# Designing a minibinder for a tetratricopeptide repeat protein

Our target is a tetratricopeptide repeat protein from Nocardioides sp. R-C-SC26.

The target sequence is: MSRTPHRLAALTLVGALAAGVAGCADDDPAAAPAGGTSSTGAADATTTLISTGLTQIQAQDYAGAQGTFTSVLALDPSNVYAHYNLGYIAQLEGRDDEARQRYEQALASDDAFAPALFNLAILTETDDLEAAVALYRRVIEASPDDAASHVRLGYALIHLGEKTEGQEMLDRGFELNPALANAEPPTYD

We start from this 64-residue minibinder: MSEKEKEREILKEAVIRYVEAIKAGKKEEAKRIDRETMERVKKEGYSEEFIKHLSDLFKPLAKQ

Co-folded model of the target and the binder:
Amino acid sequence: MSRTPHRLAALTLVGALAAGVAGCADDDPAAAPAGGTSSTGAADATTTLISTGLTQIQAQDYAGAQGTFTSVLALDPSNVYAHYNLGYIAQLEGRDDEARQRYEQALASDDAFAPALFNLAILTETDDLEAAVALYRRVIEASPDDAASHVRLGYALIHLGEKTEGQEMLDRGFELNPALANAEPPTYD
Amino acid sequence: MSEKEKEREILKEAVIRYVEAIKAGKKEEAKRIDRETMERVKKEGYSEEFIKHLSDLFKPLAKQ
């Protein structure tokens, strides 16, 4: 389809992500190293591959990034960031069914992973705006100060006829990030 | 063990060893791991798709 599907640049997709603090996983430091360096080495390798994949995305080397994140899944099949970034690449390239499957895989590993919830909600708007609303509510539950999700929830609610709650969500989102008031509202065909 | 499971184990072992070598400052050891892994998978007759995947993976890791 030649038409750009959405004017999402102003309320943009959450982009490529690394683990913020790789060791932030709630590792028990009292646990003895299981099998020596192998499990620690896998975590280091996973972190390095994720960083490599992000650099490849920034360089628009999507084929390279796909291979790199697929290698992350070889080391850690449930890795939230690998599934999420593969979904993001698919979405950028217009492969929406693949993107949805990848975001759902990320959510199977972490059902409160706000970036996947947000991008999946955007994919869902055109097919089922009420389902997209439910996803945006989950983003806010996981990240109460996420301005973009408040704004998108607000516009969706207004369109569905829930004007009072919708306006409250818009007002909250614009309070959190006033620049979003300059963004073009989404359209719902 | 299936061929895909063998490929995953080779990739996992190679990447872990490579990253450990780089973090320890052992650049020549990392190059050796790359070379030996590539020689092994070519000699043992793994698919060209898997061999290309490993080659494409080691290139960006070498720039770390």
């Amino acid at each position: 389809m030649s038409r750009t599907p959405h004017r999402l640049a102003a309320l943009t997709l959450v982009g490529a992500l690394a683990a913020g603090v790789a060791g932030c996983a709630d590792d028990d430091p009292a646990a003895a190293p299981a099998g020596g360096t192998s499990s620690t080495g896998a975590a280091d390798a996973t972190t390095t591959l994720i960083s490599t994949g992000l650099t490849q995305i920034q360089a628009q080397d999507y084929a390279g990034a796909q291979g790199t994140f697929t290698s992350v899944l070889a080391l850690d099949p449930s890795n939230v960031y690998a599934h999420y970034n593969l979904g993001y690449i698919a979405q950028l390239e217009g492969r929406d069914d693949e993107a949805r499957q990848r975001y759902e895989q990320a959510l199977a590993s972490d059902d409160a992973f706000a970036p996947a919830l947000f991008n999946l909600a955007i994919l869902t708007e055109t097919d089922d705006l009420e389902a997209a609303v439910a996803l945006y509510r989950r983003v806010i539950e996981a990240s109460p100060d996420d301005a973009a999700s408040h704004v998108r929830l607000g516009y969706a609610l207004i369109h569905l006829g829930e004007k009072t709650e919708g306006q409250e969500m818009l007002d909250r989102g614009f309070e959190l990030n006033p620049a979003l008031a300059n963004a073009e509202p989404p359209t719902y065909d | 063990m299936s061929e895909k499971e063998k490929e995953r184990e080779i990739l996992k072992e190679a990447v872990i060893r490579y990253v450990e070598a780089i973090k320890a400052g052992k650049k020549e050891e990392a190059k050796r791991i790359d070379r030996e892994t590539m020689e092994r998978v070519k000699k043992e007759g793994y698919s060209e798709e898997f061999i290309k995947h490993l080659s494409d993976l080691f290139k960006p890791l070498a720039k770390q």

Every structure and every change in binding that we discuss is a computed prediction, not a measurement.

## 1. K23S and Q64W

Probably, K23S and Q64W together leave the binder holding the target far less tightly than the template does, the template being our best design so far. In the template, binder K23 forms a salt bridge with target D44, while the terminal Q64 touches target T48 and hydrogen-bonds to T52. Serine has no charge to offer, and tryptophan is much bulkier than glutamine. The variant cannot be placed reliably on the target, and we cannot tell which mutation is responsible.

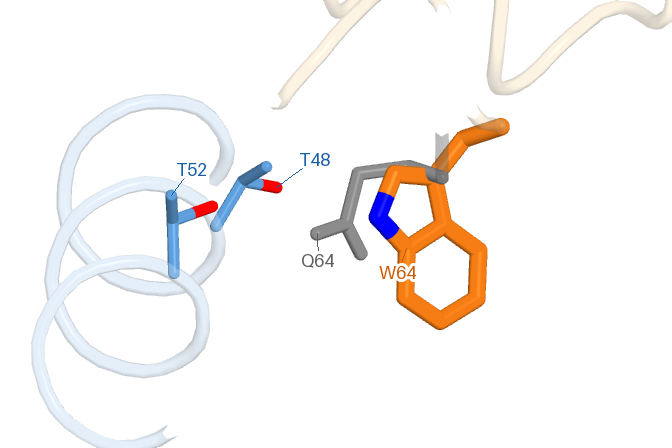
Q64W near target T48 and T52, with the variant laid onto the earlier design's pose; the old side chain is gray, the new one orange and the target's residues blue. Dashes in these pictures mark polar contacts in a single prediction; the text follows the consensus of the predictions, so the two can differ.

## 2. D34E

After D34E, the binder is predicted to hold on to the target more tightly than the template does. Position 34 sits in the binder's second helix, and neither residue makes steady contact with the target, so the contacts don't explain the gain. Glutamate keeps the charge and generally suits a helix better than aspartate, which might steady the fold. We carry D34E forward.

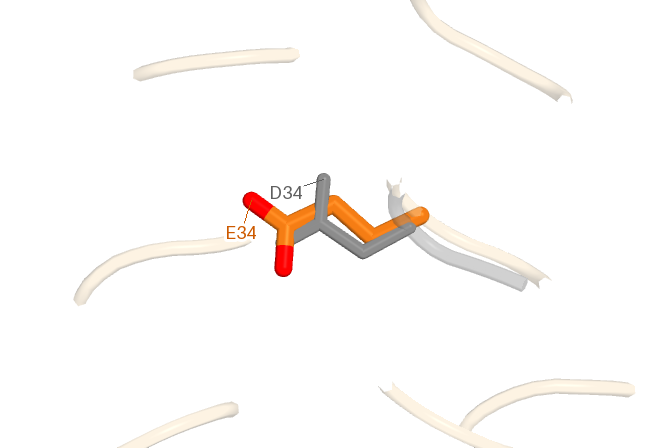
D34E, with no target residue close enough to be drawn.

## 3. K12Q

Now take the binder carrying K12Q, which falls far short of the template in predicted binding. In the first helix, K12 rests against target A74 and L75. Glutamine keeps both contacts and adds a hydrogen bond to the backbone of A74, while binder I16 gains a contact with L75. None of that accounts for the loss, though lysine's charge or longer chain may matter. We keep K12.

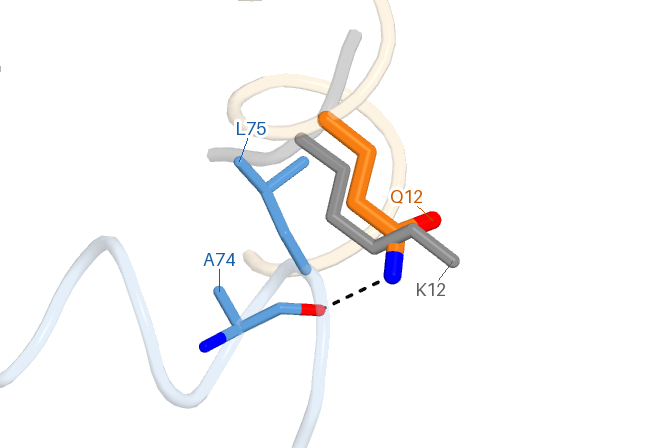
K12Q beside target A74 and L75.

## 4. L11F and P60R

What happens to predicted binding with L11F and P60R is that it drops sharply. In the template, L11 in the first helix meets target S71, and P60 in the third meets target T52. Both replacements are larger, and arginine also brings a charge. Crowding is plausible at either site, but we have two mutations and no dependable model of the complex. Both are set aside.

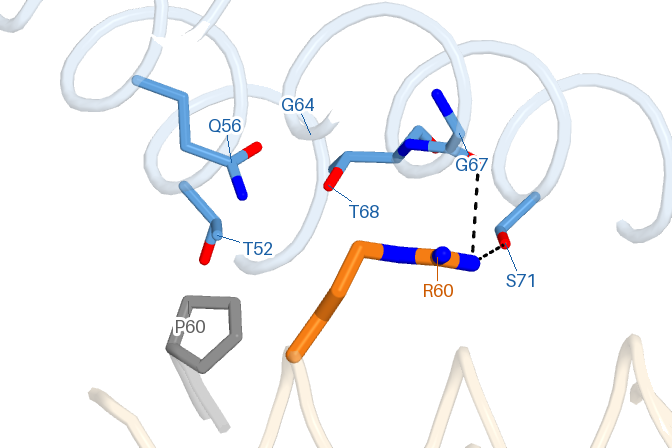
P60R with target T52, Q56, G64, G67, T68 and S71.

## 5. Q64F

Q64F probably leaves the binder gripping the target much less tightly. In the current template, Q64 only grazes target T52, and phenylalanine does no more than that. So the contacts say little about a loss this large. Perhaps an aromatic ring is poorly suited to a chain end beside a polar threonine. Glutamine stays.

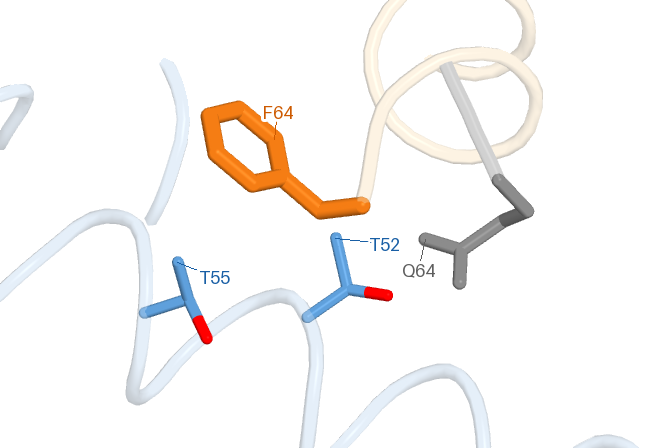
Q64F near target T52 and T55, with the old binder laid onto the new pose.

## 6. L11F and I16V

After L11F and I16V, we expect the binder to hold the target far more loosely than the template does. Binder L11 normally meets target S71, and I16 lies over target G41 and A42, small residues that let a neighboring side chain come close. Valine shortens that reach, while phenylalanine adds bulk at position 11. No trustworthy bound arrangement emerges, and we cannot divide the blame. The template stands.

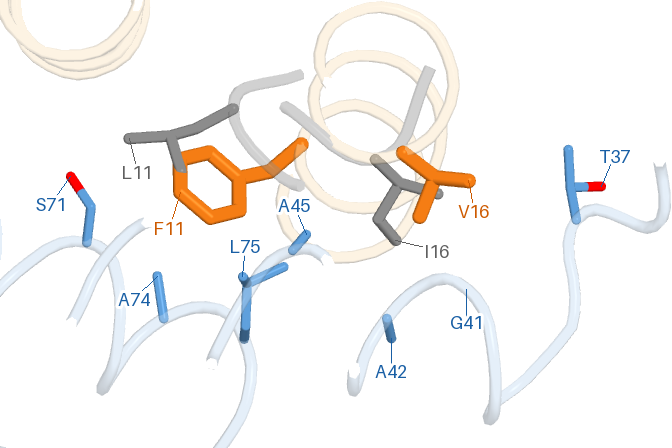
I16V and L11F with target T37, G41, A42, A45, S71, A74 and L75.

## 7. V19T

Next is the binder carrying V19T, which is predicted to underperform the template by a wide margin. V19, in the first helix, nestles among target D44, A45 and T48. Threonine has almost the same shape but trades a methyl group for a hydroxyl, and with it the binder finds no clear placement. The likely lesson is that this spot needs a nonpolar surface, even with polar neighbors. We keep valine.

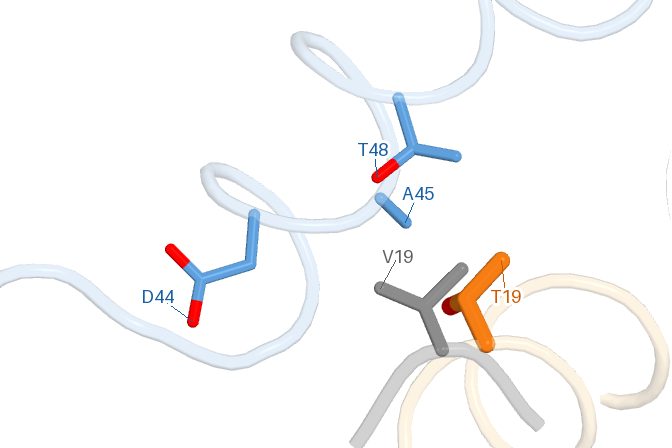
V19T beside target D44, A45 and T48.

## 8. K23E

With K23E, computed binding goes down steeply. The template's K23 both leans against target D44 and forms a salt bridge with it. Glutamate reverses the charge, and the model of the complex becomes unreliable. Repulsion between two acids is the natural inference. The earlier serine variant also gave up this positive charge, although it carried a second mutation. Lysine stays.

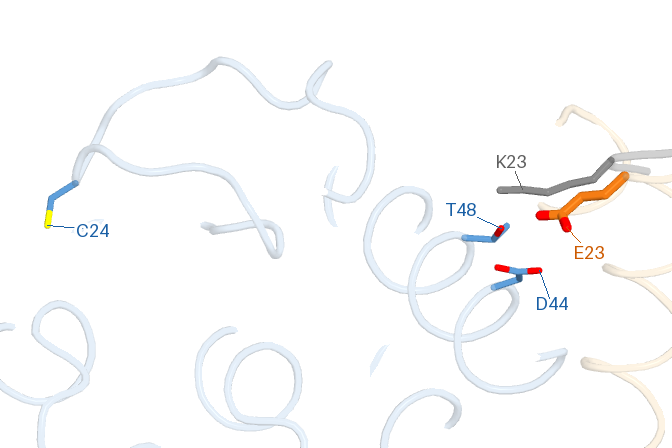
K23E with target C24, D44 and T48.

## 9. Q64N

In all likelihood, Q64N leaves the binder holding the target less tightly. Asparagine keeps the amide on a shorter chain, and it hydrogen-bonds to target T52, which the template's glutamine only brushes. Notice that gaining a hydrogen bond does not guarantee a better prediction. The loss is milder than with phenylalanine, so both polarity and length may count here. We retain Q64.

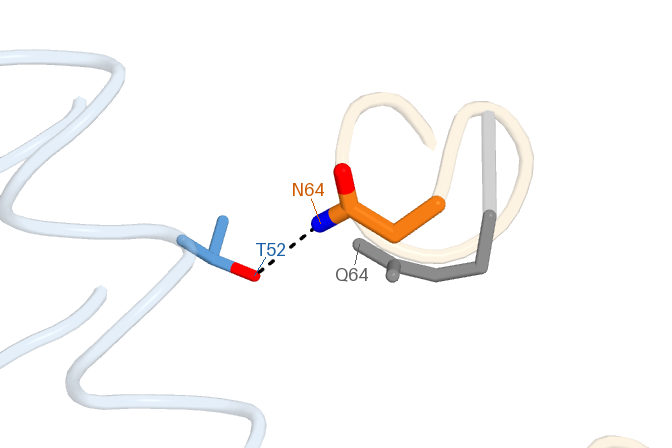
Q64N beside target T52.

## 10. R8F and L57M

After R8F and L57M, the binder's predicted hold on the target is far looser than the template's. R8 in the first helix touches target A74, and L57 in the third spans target L49 and S71. We are trading a flexible, charged side chain for a ring, and a branched hydrophobic one for a more flexible chain. Either could spoil the fit, and the variant's position on the target is too uncertain to tell us. Neither is kept.

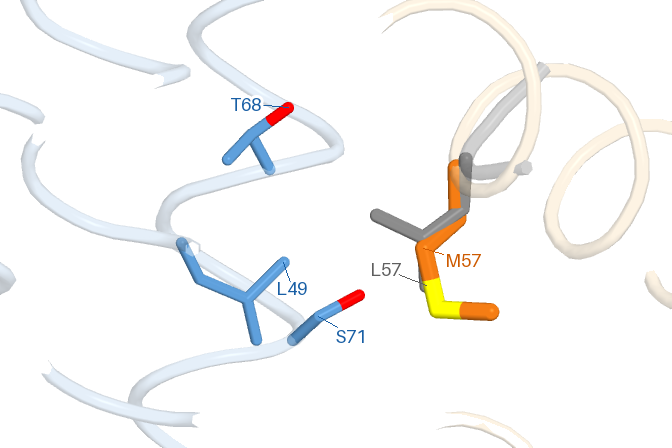
L57M with target L49, T68 and S71.

## 11. I22R and V41I

Here we have the binder carrying I22R and V41I, which outperforms the template in predicted binding. Position 22 is in the first helix and position 41 in the second, and neither touches the target steadily, before or after. Arginine adds a charge and isoleucine a little hydrophobic bulk. Any benefit is presumably indirect, and we cannot credit either mutation alone. Both join D34E in the template.

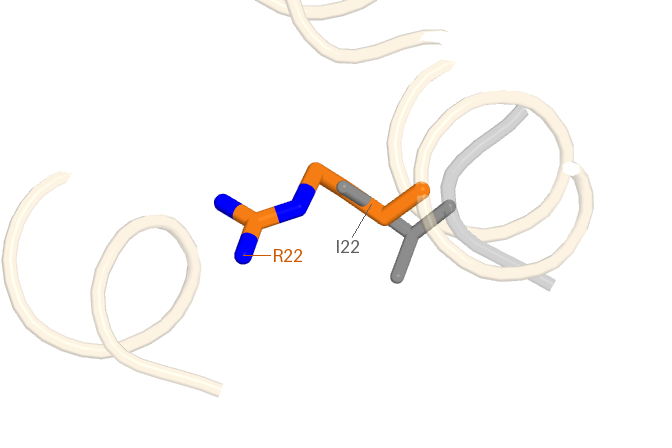
I22R, with no target residue near enough to be drawn.

## 12. S2T

What happens to predicted binding with S2T is that it more or less stays put. This position lies in the loop at the start of the binder, where neither serine nor threonine makes lasting contact with the target. An extra methyl group there seems to matter little, so we keep serine.

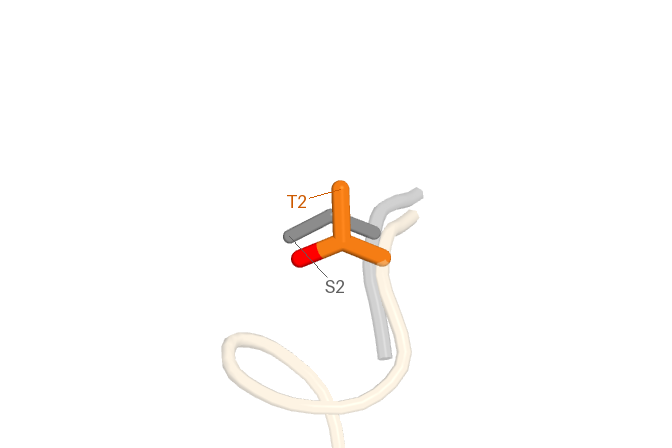
S2T, with no target residue within drawing range.

## 13. K12M and H53S

Probably, K12M and H53S leave the binder far more weakly attached. In the template, K12 lies against target A74 and L75, while H53, in the third helix, touches target G67 and T70 and hydrogen-bonds to S71. Methionine removes lysine's charge, as glutamine did, and serine may be too short to stand in for histidine. We get no convincing complex and cannot separate the two effects. Both are dropped.

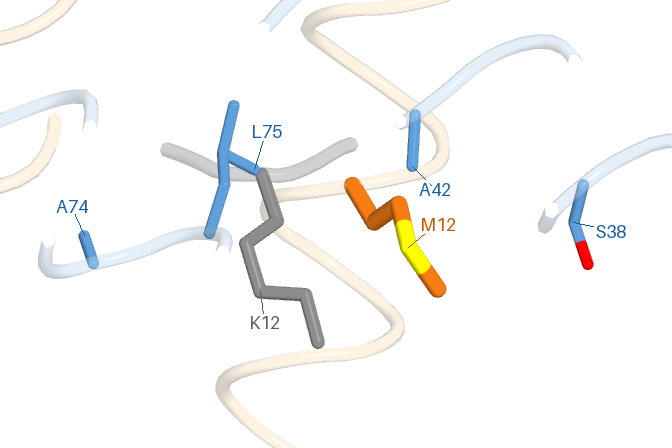
K12M with target S38, A42, A74 and L75.

## 14. I16E

After I16E, the binder is expected to hold the target much more loosely than the template does. Isoleucine covers target G41 and A42, which have no side chains able to pair with a charge. Glutamate would put a carboxylate against that surface, probably at the cost of shedding water, and the prediction no longer settles on a binding mode. I16 remains.

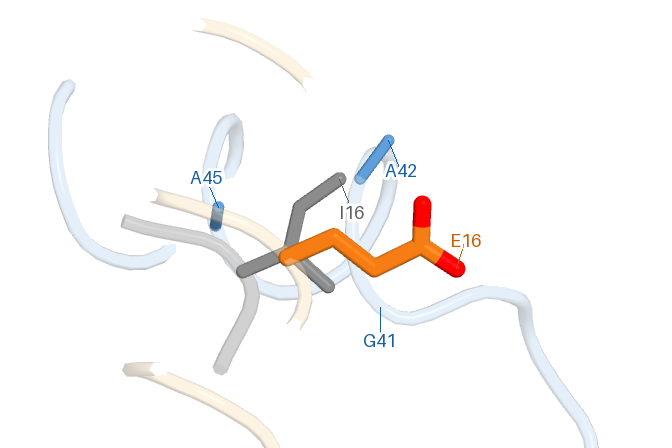
I16E beside target G41, A42 and A45.

## 15. P60F

Consider the binder carrying P60F, which trails the template badly in computed binding. The compact proline sits against target T52, whereas with phenylalanine we cannot say how the binder sits at all. The large ring may simply lack room. That would also fit the earlier arginine variant, though L11F accompanied that mutation. The template is unchanged.

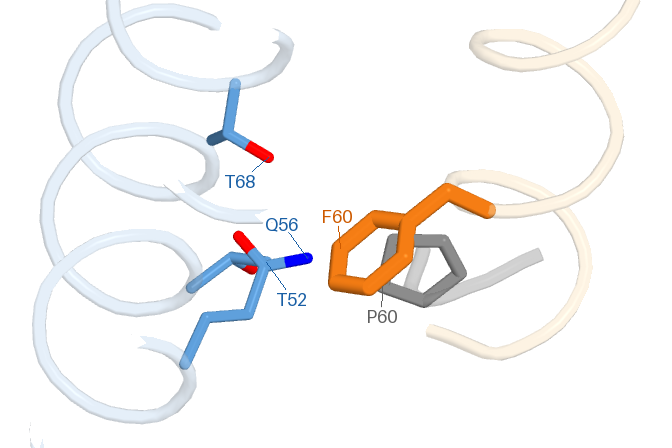
P60F with target T52, Q56 and T68.

## 16. P60A

With P60A, predicted binding goes up. Where proline pressed against target T52, alanine only skims T52 and Q56, and binder Q64 now settles against T52. Alanine is small, unlike phenylalanine or arginine, and it restores the backbone NH that proline lacks. We might infer that the end of the third helix seats itself better as a result. P60A goes into the template.

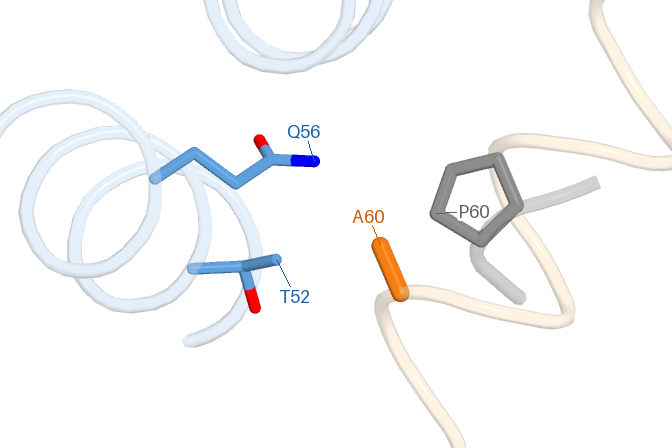
P60A near target T52 and Q56.

## 17. L61A

L61A probably leaves the binder holding the target far less tightly. L61, in the third helix, meets target L49, which binder V15 and L57 also contact. Alanine cuts away most of the side chain, and no reliable complex is predicted. We have likely opened a gap in a hydrophobic cluster, so what helps at position 60 does not transfer next door. We keep leucine.

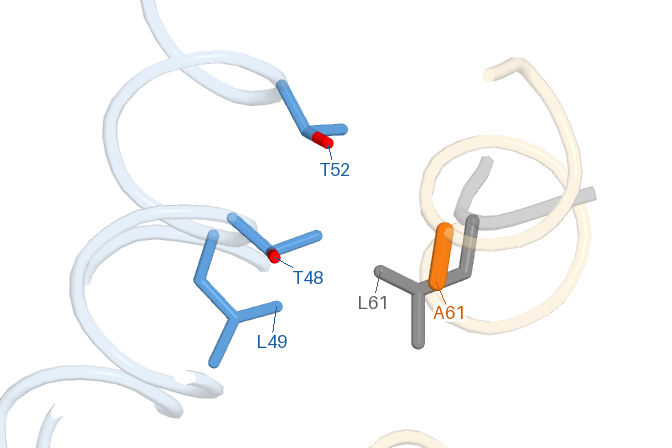
L61A with target T48, L49 and T52.

## 18. L11F

After L11F alone, the binder's predicted grip is far looser than the template's. Leucine touches target S71; phenylalanine reaches A74 and L75 as well, but binder L57 loses its own contact with S71. The ring may be gaining surface at the expense of the third helix's fit. This mutation could therefore have been enough to sink both earlier pairs that contained it, which leaves I16V and P60R unresolved. L11 stays.

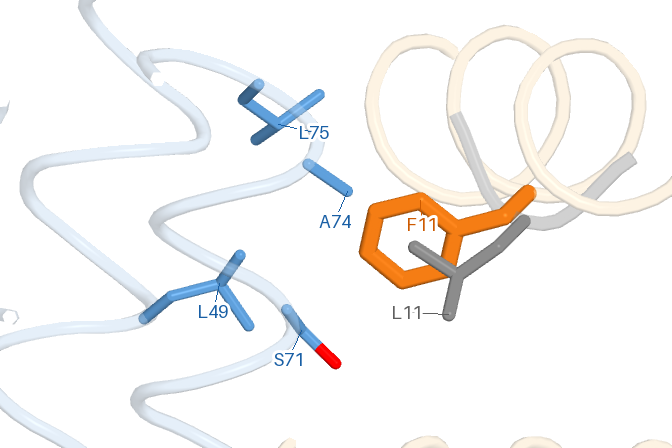
L11F with target L49, S71, A74 and L75.

## What this target wants

Our best design combines I22R, D34E, V41I and P60A. It is predicted to bind far better than the starting design, and its interface is modelled with confidence.

Its sequence is: MSEKEKEREILKEAVIRYVEARKAGKKEEAKRIERETMERIKKEGYSEEFIKHLSDLFKALAKQ

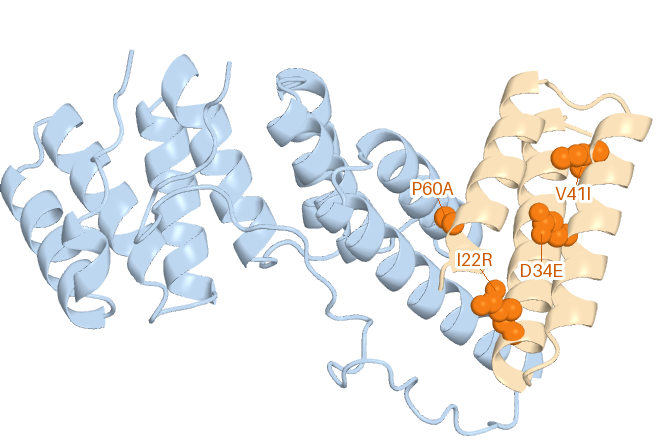
The whole final complex, with the target in pale blue, the binder in pale orange and the side chains that differ from the start as orange spheres.

The predictions favor a binder that lays its first and third helices against the target's helices, using medium-sized aliphatic side chains. Binder V15, L57 and L61 gather around target L49, with L57 also reaching T68 and S71. L11 meets target S71, I16 covers G41 and A42, and V19 fits among D44, A45 and T48.

Around these, the predictions favor keeping the longer polar residues: binder K12 against target A74 and L75, K23 beside the acidic D44, and Q64 hydrogen-bonding to T52. Binder R8 touches target A74, and H53 hydrogen-bonds to S71 and the backbone of G67, but we only changed those two in pairs, so their individual needs are less certain. Position 60 does best with a small, helix-friendly alanine.

The predictions argue against phenylalanine at binder positions 11, 60 and 64, an acid at 16 or 23, a hydroxyl at 19, glutamine at 12, and shortening 61 or 64. Extra contacts alone are a poor guide. The predicted gains come from residues that touch the target lightly or not at all, so the approach they favor is to preserve the main contacts and refine the helices that carry and support them.